# Editing a nanobody against a UPF0236 family transposase-like protein

The target is a UPF0236 family transposase-like protein from the Terrabacteria group.

Target sequence: MDSIVTDLVEVMKKETNFLARERAMMIFFTQLIATITQLAFQTLDEEICAQCKKEGFRVDRKSERTITFLFGPVTYVRRRMKNQANDIRYPLDEFLGIRKGLRYSSLVLRNAAQLGSNMVYRHVSQAIVCLTSWQMSHQNVQQLVVKTGE

Starting nanobody, numbered sequentially along the chain: QVQLVESGGGLVQAGGSLRLSCAASRRTFLINVMAWFRQAPGKEREFVAKIFLSEDYPTYGDSVKGRFTISRDNAEYLVYLQMDSLKPEDTAVYYCAAAFPNGGGTDESDYDYWGQGTQVTVSS

In silico complex, binder last:
């Protein structure tokens, strides 16, 4: 009991401006979400990869990845799985719907594309900066909208 | 508010071993990565090793691979650096560092908390 509340109170006390205080609280909760999510992903990765082993795959190595979800960025470690035919899988990423080579969750991609169908990409970028704890450049918005294209 | 405390530094003969320890002055669940850096006189601070506190995934700098081992005590939020086969060029001040979940790469700017450092001296 508890250091989370104590740490949050300290964050709130450091800010004398109520707008800055709310933003600082949002950042604190984003860090908390990232920590809890990483722990959950570790447990989930172990469970999913155990099932993948029954299908003839073995752990090849672990690797680090950072993905920005709607609720913010999460850095996690997950298993790369390989079978005798040299097929490569990342079972956790598959379960989460994370596409190879992208830095954003499928929900972020879908939401960015939806916004991009209704507004100029610079405005989508501005909305993200205003409404989340993270950012996306208008060039990245453009690329993601094209890739997810309607 | 959070301070990292290193221990275990000292003088050792070349070929010998030392184990460094790092603990937070108070626990916070928001620290996710802990690392060791070192700085020899007149040189820039160099990445040595890092480990996630939630996952057994160590990463090592090229100059220490195979000789140093980073490990953690999950229950205590302690991190250790076992240094074997020490060489005179390993002589440096060793710093413990810690990062929130979105930090913790191999660059010193990725880290949010730093210890005061502990001297390691390897004599020939």
């Amino acid at each position: 009991m508890d250091s989370i509340v104590t740490d949050l109170v300290e964050v709130m006390k450091k800010e004398t401006n109520f707008l800055a205080r709310e933003r600082a609280m949002m950042i604190f909760f984003t860090q908390l979400i990232a920590t809890i999510t990483q722990l959950a992903f570790q447990t989930l990765d172990e469970e999913i990869c155990a099932q993948c082993k029954k299908e003839g795959f073995r752990v090849d190595r672990k690797s680090e990845r950072t993905i920005t979800f709607l609720f913010g960025p999460v850095t996690y470690v997950r298993r790369r799985m390989k079978n005798q035919a040299n097929d490569i899988r990342y079972p956790l990423d598959e379960f989460l719907g994370i596409r190879k080579g992208l830095r954003y969750s499928s929900l972020v991609l879908r939401n960015a594309a939806q916004l991009g169908s209704n507004m100029v990409y610079r405005h989508v970028s501005q909305a993200i900066v205003c409404l989340t704890s993270w950012q996306m450049s208008h060039q990245n918005v453009q690329q993601l909208v094209v890739k997810t294209g309607e | 508010q959070v301070q990292l405390v290193e221990s275990g530094g000292g003088l050792v003969q070349a070929g010998g071993s030392l184990r460094l320890s790092c603990a937070a002055s108070r626990r916070t669940f928001l620290i996710n990565v802990m690392a060791w850096f070192r700085q020899a006189p007149g040189k820039e601070r160099e990445f040595v090793a890092k480990i996630f506190l939630s996952e057994d995934y160590p990463t090592y700098g090229d100059s220490v691979k195979g000789r140093f081992t980073i490990s953690r005590d999950n229950a205590e939020y302690l991190v250790y650096l076992q240094m074997d086969s020490l060489k005179p060029e390993d002589t440096a001040v060793y710093y413990c560092a810690a990062a929130f979940p979105n930090g913790g790469g191999t660059d010193e700017s990725d880290y949010d908390y730093w210890g005061q450092g502990t001297q390691v001296t390897v004599s020939s």

All structures and outcomes here are computed predictions, and none has been checked by experiment.

## CDR1 and CDR2 on the helices and strands

The first candidate combines S54D and Y57N in CDR2, and the modelled interface deteriorates. In the starting design, Ser54 hydrogen-bonds to the target's Gln38 and Gln42, while Tyr57 lies across target strand residues Lys62, Ser63, Glu64 and Val77. The candidate cannot be placed reliably, so its new contacts are unknown. Losing the broad aromatic ring is a plausible cost, but the added negative charge could also matter. The starting design remains the reference.

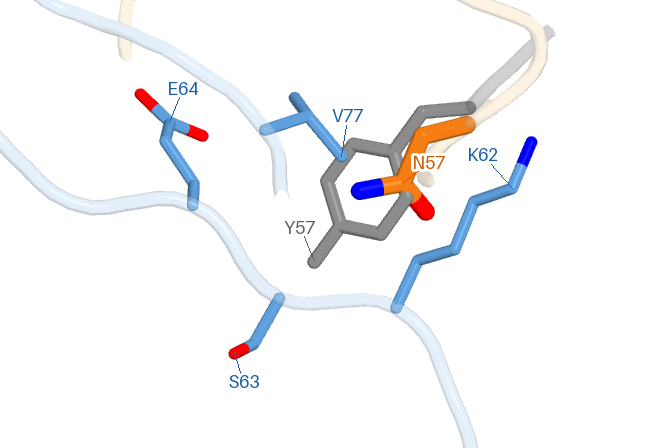
Y57N, laid onto the earlier design's pose, with the old side chain in gray, the new one in orange and target Lys62, Ser63, Glu64 and Val77 in blue. Here and below, any dashes link polar atoms that lie close in one sampled model; a bond that most other predictions lack is treated as absent in the text.

L30V, in CDR1, is predicted to be deleterious and is dropped. Leu30 nestles against the target's helical Phe28, Gln31 and Leu32, whereas the valine candidate has no dependable bound arrangement. Valine is also hydrophobic, but it is shorter and branches next to the backbone, so it probably cannot reach this patch as well.

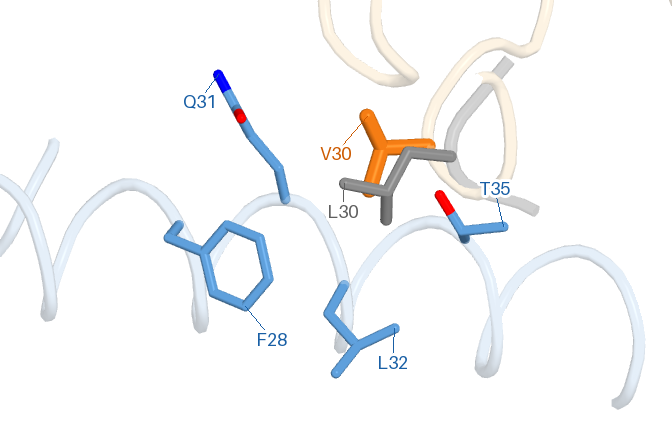
L30V beside target Phe28, Gln31, Leu32 and Thr35.

With S54R in CDR2, the modelled interface improves. The serine's hydrogen bond to target Gln38 disappears, but Arg54 keeps the backbone bond to target Gln42 and now leans on target Leu39. No salt bridge appears, which suggests that arginine helps through the packing of its long side chain. This candidate becomes the reference.

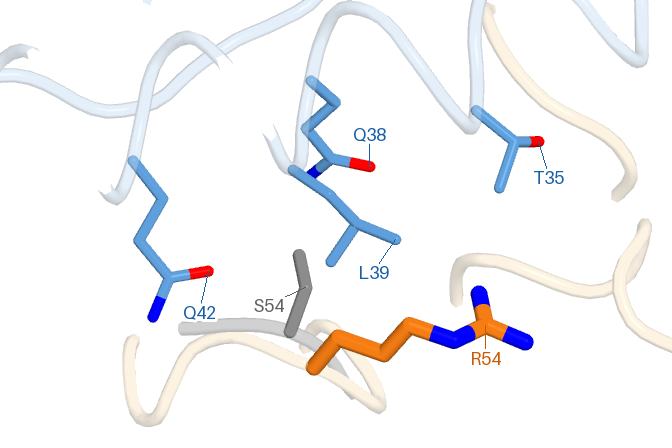
S54R with target Thr35, Gln38, Leu39 and Gln42.

Pairing T28S in CDR1 with Y57F in CDR2 is predicted to boost binding, and both edits are kept. Thr28 hydrogen-bonds to target Asp7, which Ser28 only grazes. Phe57 still covers the target's Lys62, Ser63 and Val77, so the tyrosine hydroxyl looks dispensable. Neither edit adds a contact, leaving the gain unexplained.

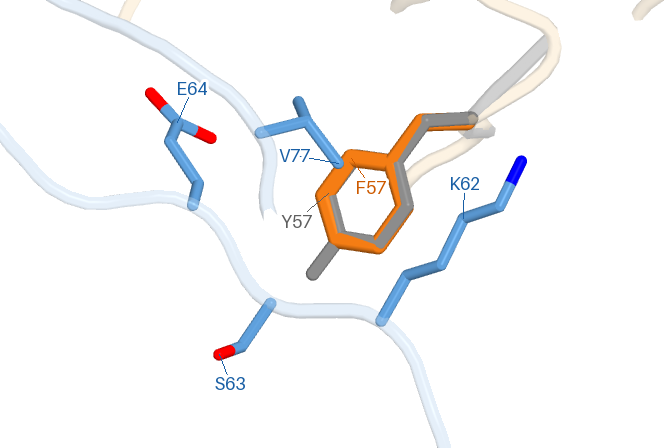
Y57F against target Lys62, Ser63, Glu64 and Val77.

The next candidate carries N32S in CDR1, F52Y in CDR2 and D112Y in CDR3, a set predicted to be beneficial. Phe52 rests on the target's Glu64, Thr75 and Val77. Tyr52 stays against Glu64 and Val77 and adds a hydrogen bond to Glu64, whose carboxylate is a natural partner for a hydroxyl. Binder residue 32 only brushes target Gln38 before and after, and residue 112 has no lasting contact in either form. The new bond is the most visible explanation, though it is not tested alone. All three edits enter the reference.

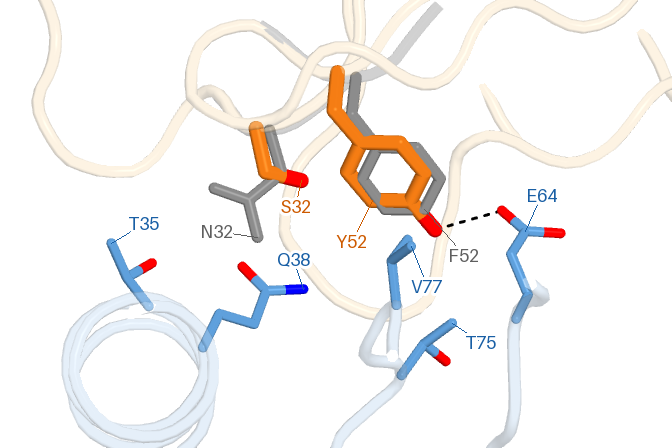
F52Y and N32S among target Thr35, Gln38, Glu64, Thr75 and Val77.

Y52N on its own is predicted to diminish binding sharply. Tyr52 supplies both packing and a hydrogen bond on the target's strands, and with asparagine no convincing complex emerges. Asparagine can form hydrogen bonds too, but it likely lacks the reach to meet target Glu64 and the surface to cover target Val77. Tyr52 stays.

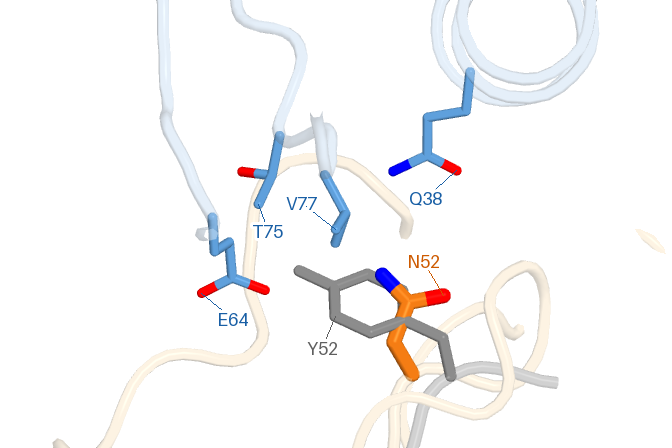
Y52N with target Gln38, Glu64, Thr75 and Val77.

## CDR3 between helix and strand

When P101M is introduced in CDR3, the modelled interface deteriorates. Pro101 sits against the target's helical Gln31, Ala34 and Thr35, while Met101 touches Ala34 and Gln38. A long, flexible side chain may fit this spot less well than a compact one, although the contacts alone do not settle the cause. The reference is unchanged.

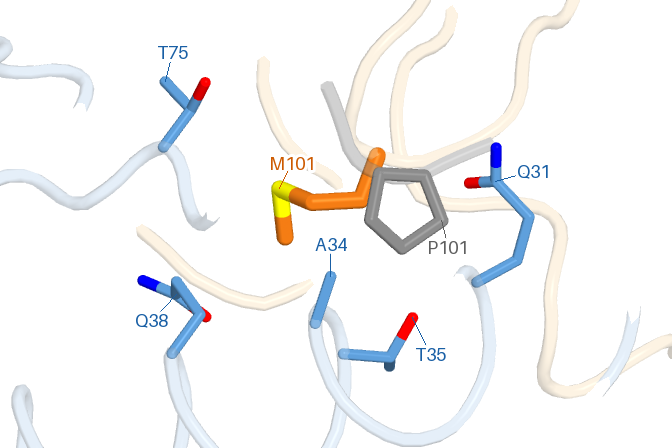
P101M near target Gln31, Ala34, Thr35, Gln38 and Thr75.

V33T in CDR1, together with P101A, G103S and G104R in CDR3, is predicted to boost binding. Ala101 trades the proline's contacts for packing against target Ala34 and Gln38, and its backbone hydrogen-bonds to the backbone of target Thr75. Where the glycines make no steady contact, Ser103 and Arg104 also bond to Thr75 through their backbones, and Arg104 forms a salt bridge with target Glu64. Thr33, like the valine it replaces, has no regular partner on the target. Elsewhere, binder Gln1, Leu30 and Ser32 gain hydrogen bonds to target Lys14, Thr35 and Gln38, respectively.

Proline has no backbone NH to donate, so replacing it may help the loop pair with the strand. Methionine has that NH and makes no such bond, which suggests that small size or the neighbouring edits also matter. The four edits share the credit and pass into the reference.

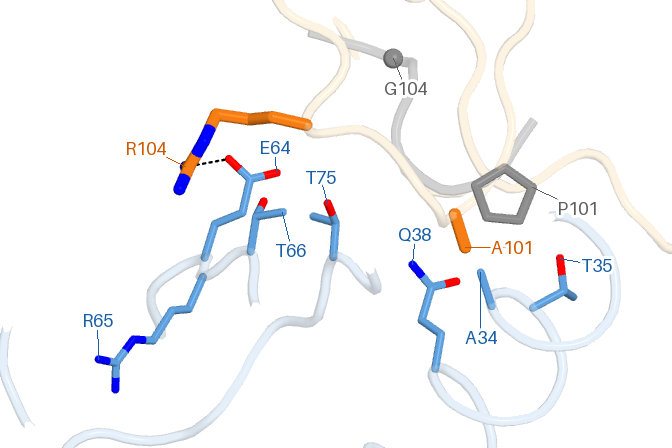
P101A and G104R with target Ala34, Gln38, Glu64, Thr75 and nearby residues.

T106N, further along CDR3, is predicted to be neutral and is not adopted. Thr106 has no persistent contact, and Asn106 just skims target Glu64, as might be expected at the rim of an interface. The bond from binder Gln1 to target Lys14 is lost without evident cost.

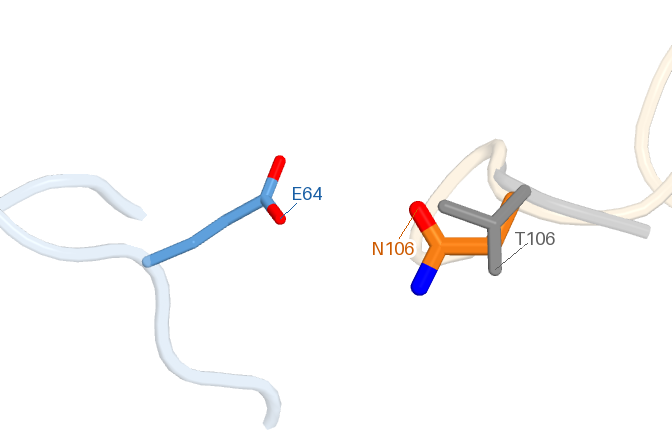
T106N and target Glu64.

Combining A101F, N102L and R104Q in CDR3 makes the modelled interface deteriorate severely. In the reference, Ala101 fits against the target's helix, Asn102 rests on target Pro73 and Arg104 pairs with target Glu64. The candidate yields no trustworthy pose for comparison. Crowding by phenylalanine would agree with the methionine result at position 101, but the other edits may contribute. None is retained.

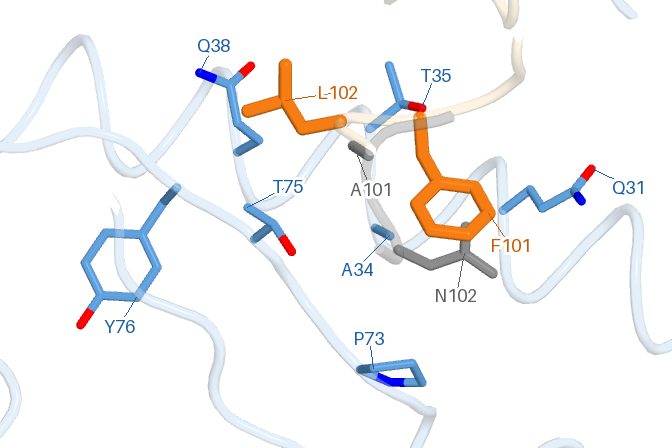
A101F and N102L amid target residues including Ala34, Gln38, Pro73 and Thr75.

## The strand face around target Glu64 and Thr75

The CDR2 pair Y52W and E55D is predicted to be deleterious. Trp52 keeps a hydrogen bond to target Glu64 and spreads onto target Gln38, Thr75 and Tyr76. The shorter Asp55 preserves the salt bridge to target Lys62 but gives up the glutamate's hydrogen bond to Gln42 and its packing against Val77. Binder Asn102 and Arg104 pick up some packing, yet Ser32 loses its bond to target Gln38 and Arg104 loses its salt bridge. The larger ring may disturb its neighbours, though its effect cannot be separated from that of Asp55. The reference stands.

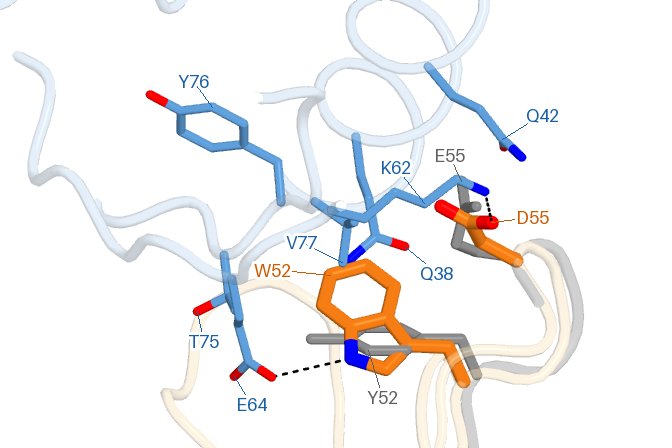
Y52W and E55D facing target Gln38, Gln42, Lys62, Glu64, Thr75, Tyr76 and Val77.

S103A in CDR3 leaves the modelled interface essentially unchanged. Alanine makes the same backbone hydrogen bond to target Thr75 as serine, so the hydroxyl appears unnecessary. The reference keeps Ser103.

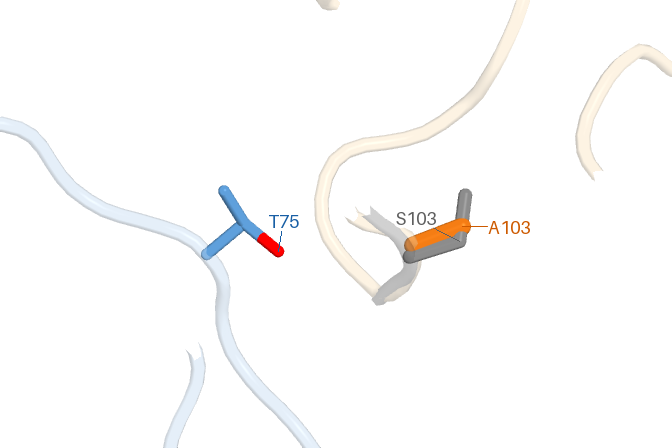
S103A beside target Thr75.

Y52K and E55P in CDR2, with Y112R in CDR3, are predicted to diminish binding greatly and are discarded. Lys52 hydrogen-bonds to target Gln38 and the backbone of target Thr75, but lacks the tyrosine's bond to Glu64. Pro55 touches target Gln42 and Val77 without the glutamate's polar interactions, and it may constrain the loop. Tyr112 lightly contacts target Ile27 and Gln31 in the reference, whereas Arg112 brings a positive charge close to target Lys14. The hydrogen bonds from binder Gln1, Leu30 and Ser32 also vanish. Ring loss, loop strain and repulsion are all possible causes.

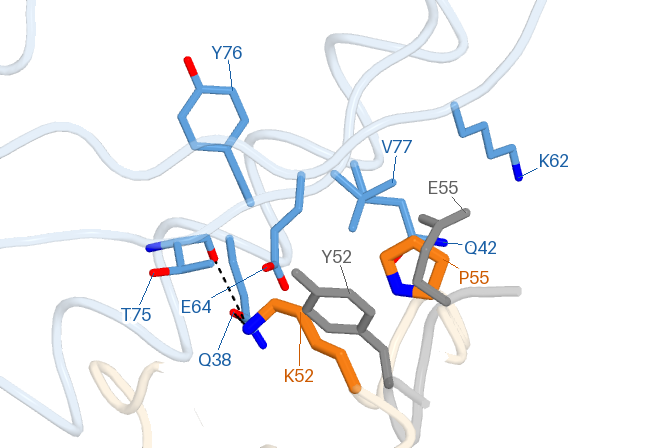
Y52K and E55P with target residues including Gln38, Gln42, Lys62, Glu64 and Thr75.

Tested alone, E55M in CDR2 is predicted to be neutral. Met55 exchanges the salt bridge to target Lys62 and the hydrogen bond to Gln42 for packing against target Gln38 and Gln42, while staying on Val77. Binder Arg104 shifts onto target Thr66, letting go of Glu64 and Thr75, and the bond from binder Gln1 drops out. Either the new packing compensates or these polar contacts contribute little. Glu55 remains in the reference.

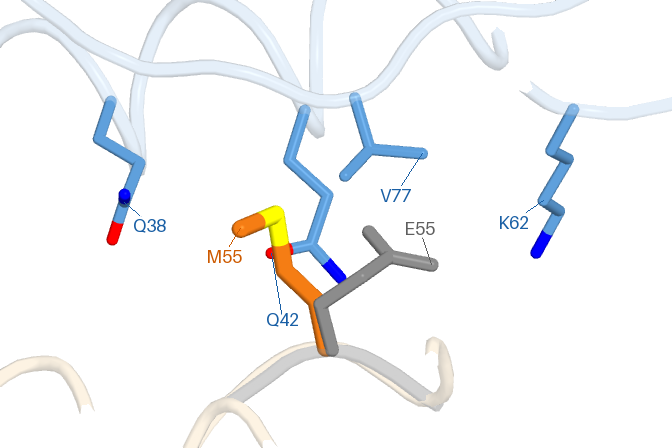
E55M among target Gln38, Gln42, Lys62 and Val77.

## The hydrophobic helical patch and the strands

With F29I and L30I in CDR1 plus K50R and Y52F in CDR2, the modelled interface deteriorates. Phe29 spans the target's Ile4, Leu32, Thr35, Ile36 and Leu39, of which Ile29 reaches only Ile4. Ile30 loses the leucine's contact with target Gln31. Arg50 maintains the lysine's salt bridge to target Glu64, but Phe52 has no hydroxyl to bond there. Binder Ser32 and Arg104 lose their polar contacts, and Arg104 ends up near the target's like-charged Arg103. Thinner coverage of the hydrophobic patch is a reasonable suspect, though no single edit can be blamed. The reference is retained.

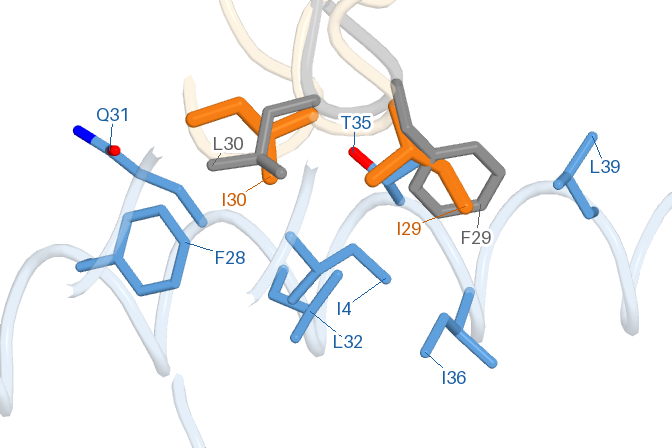
F29I and L30I against target Ile4, Phe28, Gln31, Leu32, Thr35, Ile36 and Leu39.

## The interface as a whole

The best design carries T28S, N32S, V33T, F52Y, S54R, Y57F, P101A, G103S, G104R and D112Y. Its modelled interface is far better than that of the starting nanobody, and is predicted with moderate confidence.

Final sequence: QVQLVESGGGLVQAGGSLRLSCAASRRSFLISTMAWFRQAPGKEREFVAKIYLREDFPTYGDSVKGRFTISRDNAEYLVYLQMDSLKPEDTAVYYCAAAFANSRGTDESDYYYWGQGTQVTVSS

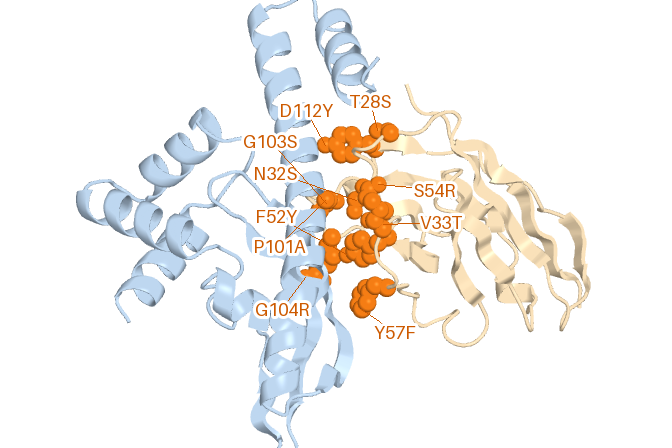
The whole final complex, with the target in pale blue, the binder in pale orange and side chains that differ from the start as orange spheres.

The predictions favor a binder that covers the target's helical patch and adjoining strands together. On the helices, that means large hydrophobic side chains at binder Phe29 and Leu30, with the long Arg54 reaching target Leu39. On the strands, it means an aromatic ring at binder position 57 and a tyrosine at 52, which joins Lys50 in engaging target Glu64. In CDR3, the favored arrangement has a small residue at 101 and a backbone able to hydrogen-bond with target Thr75.

Binder positions 55, 103 and 106 tolerate methionine, alanine and asparagine, respectively. The clearest things to avoid, by these predictions, are shortening Leu30, removing the ring at 52 and adding bulk at 101. Isoleucine at 29, tryptophan at 52, aspartate at 54, asparagine at 57, proline at 55 and arginine at 112 also deserve caution, although each appears only alongside other edits.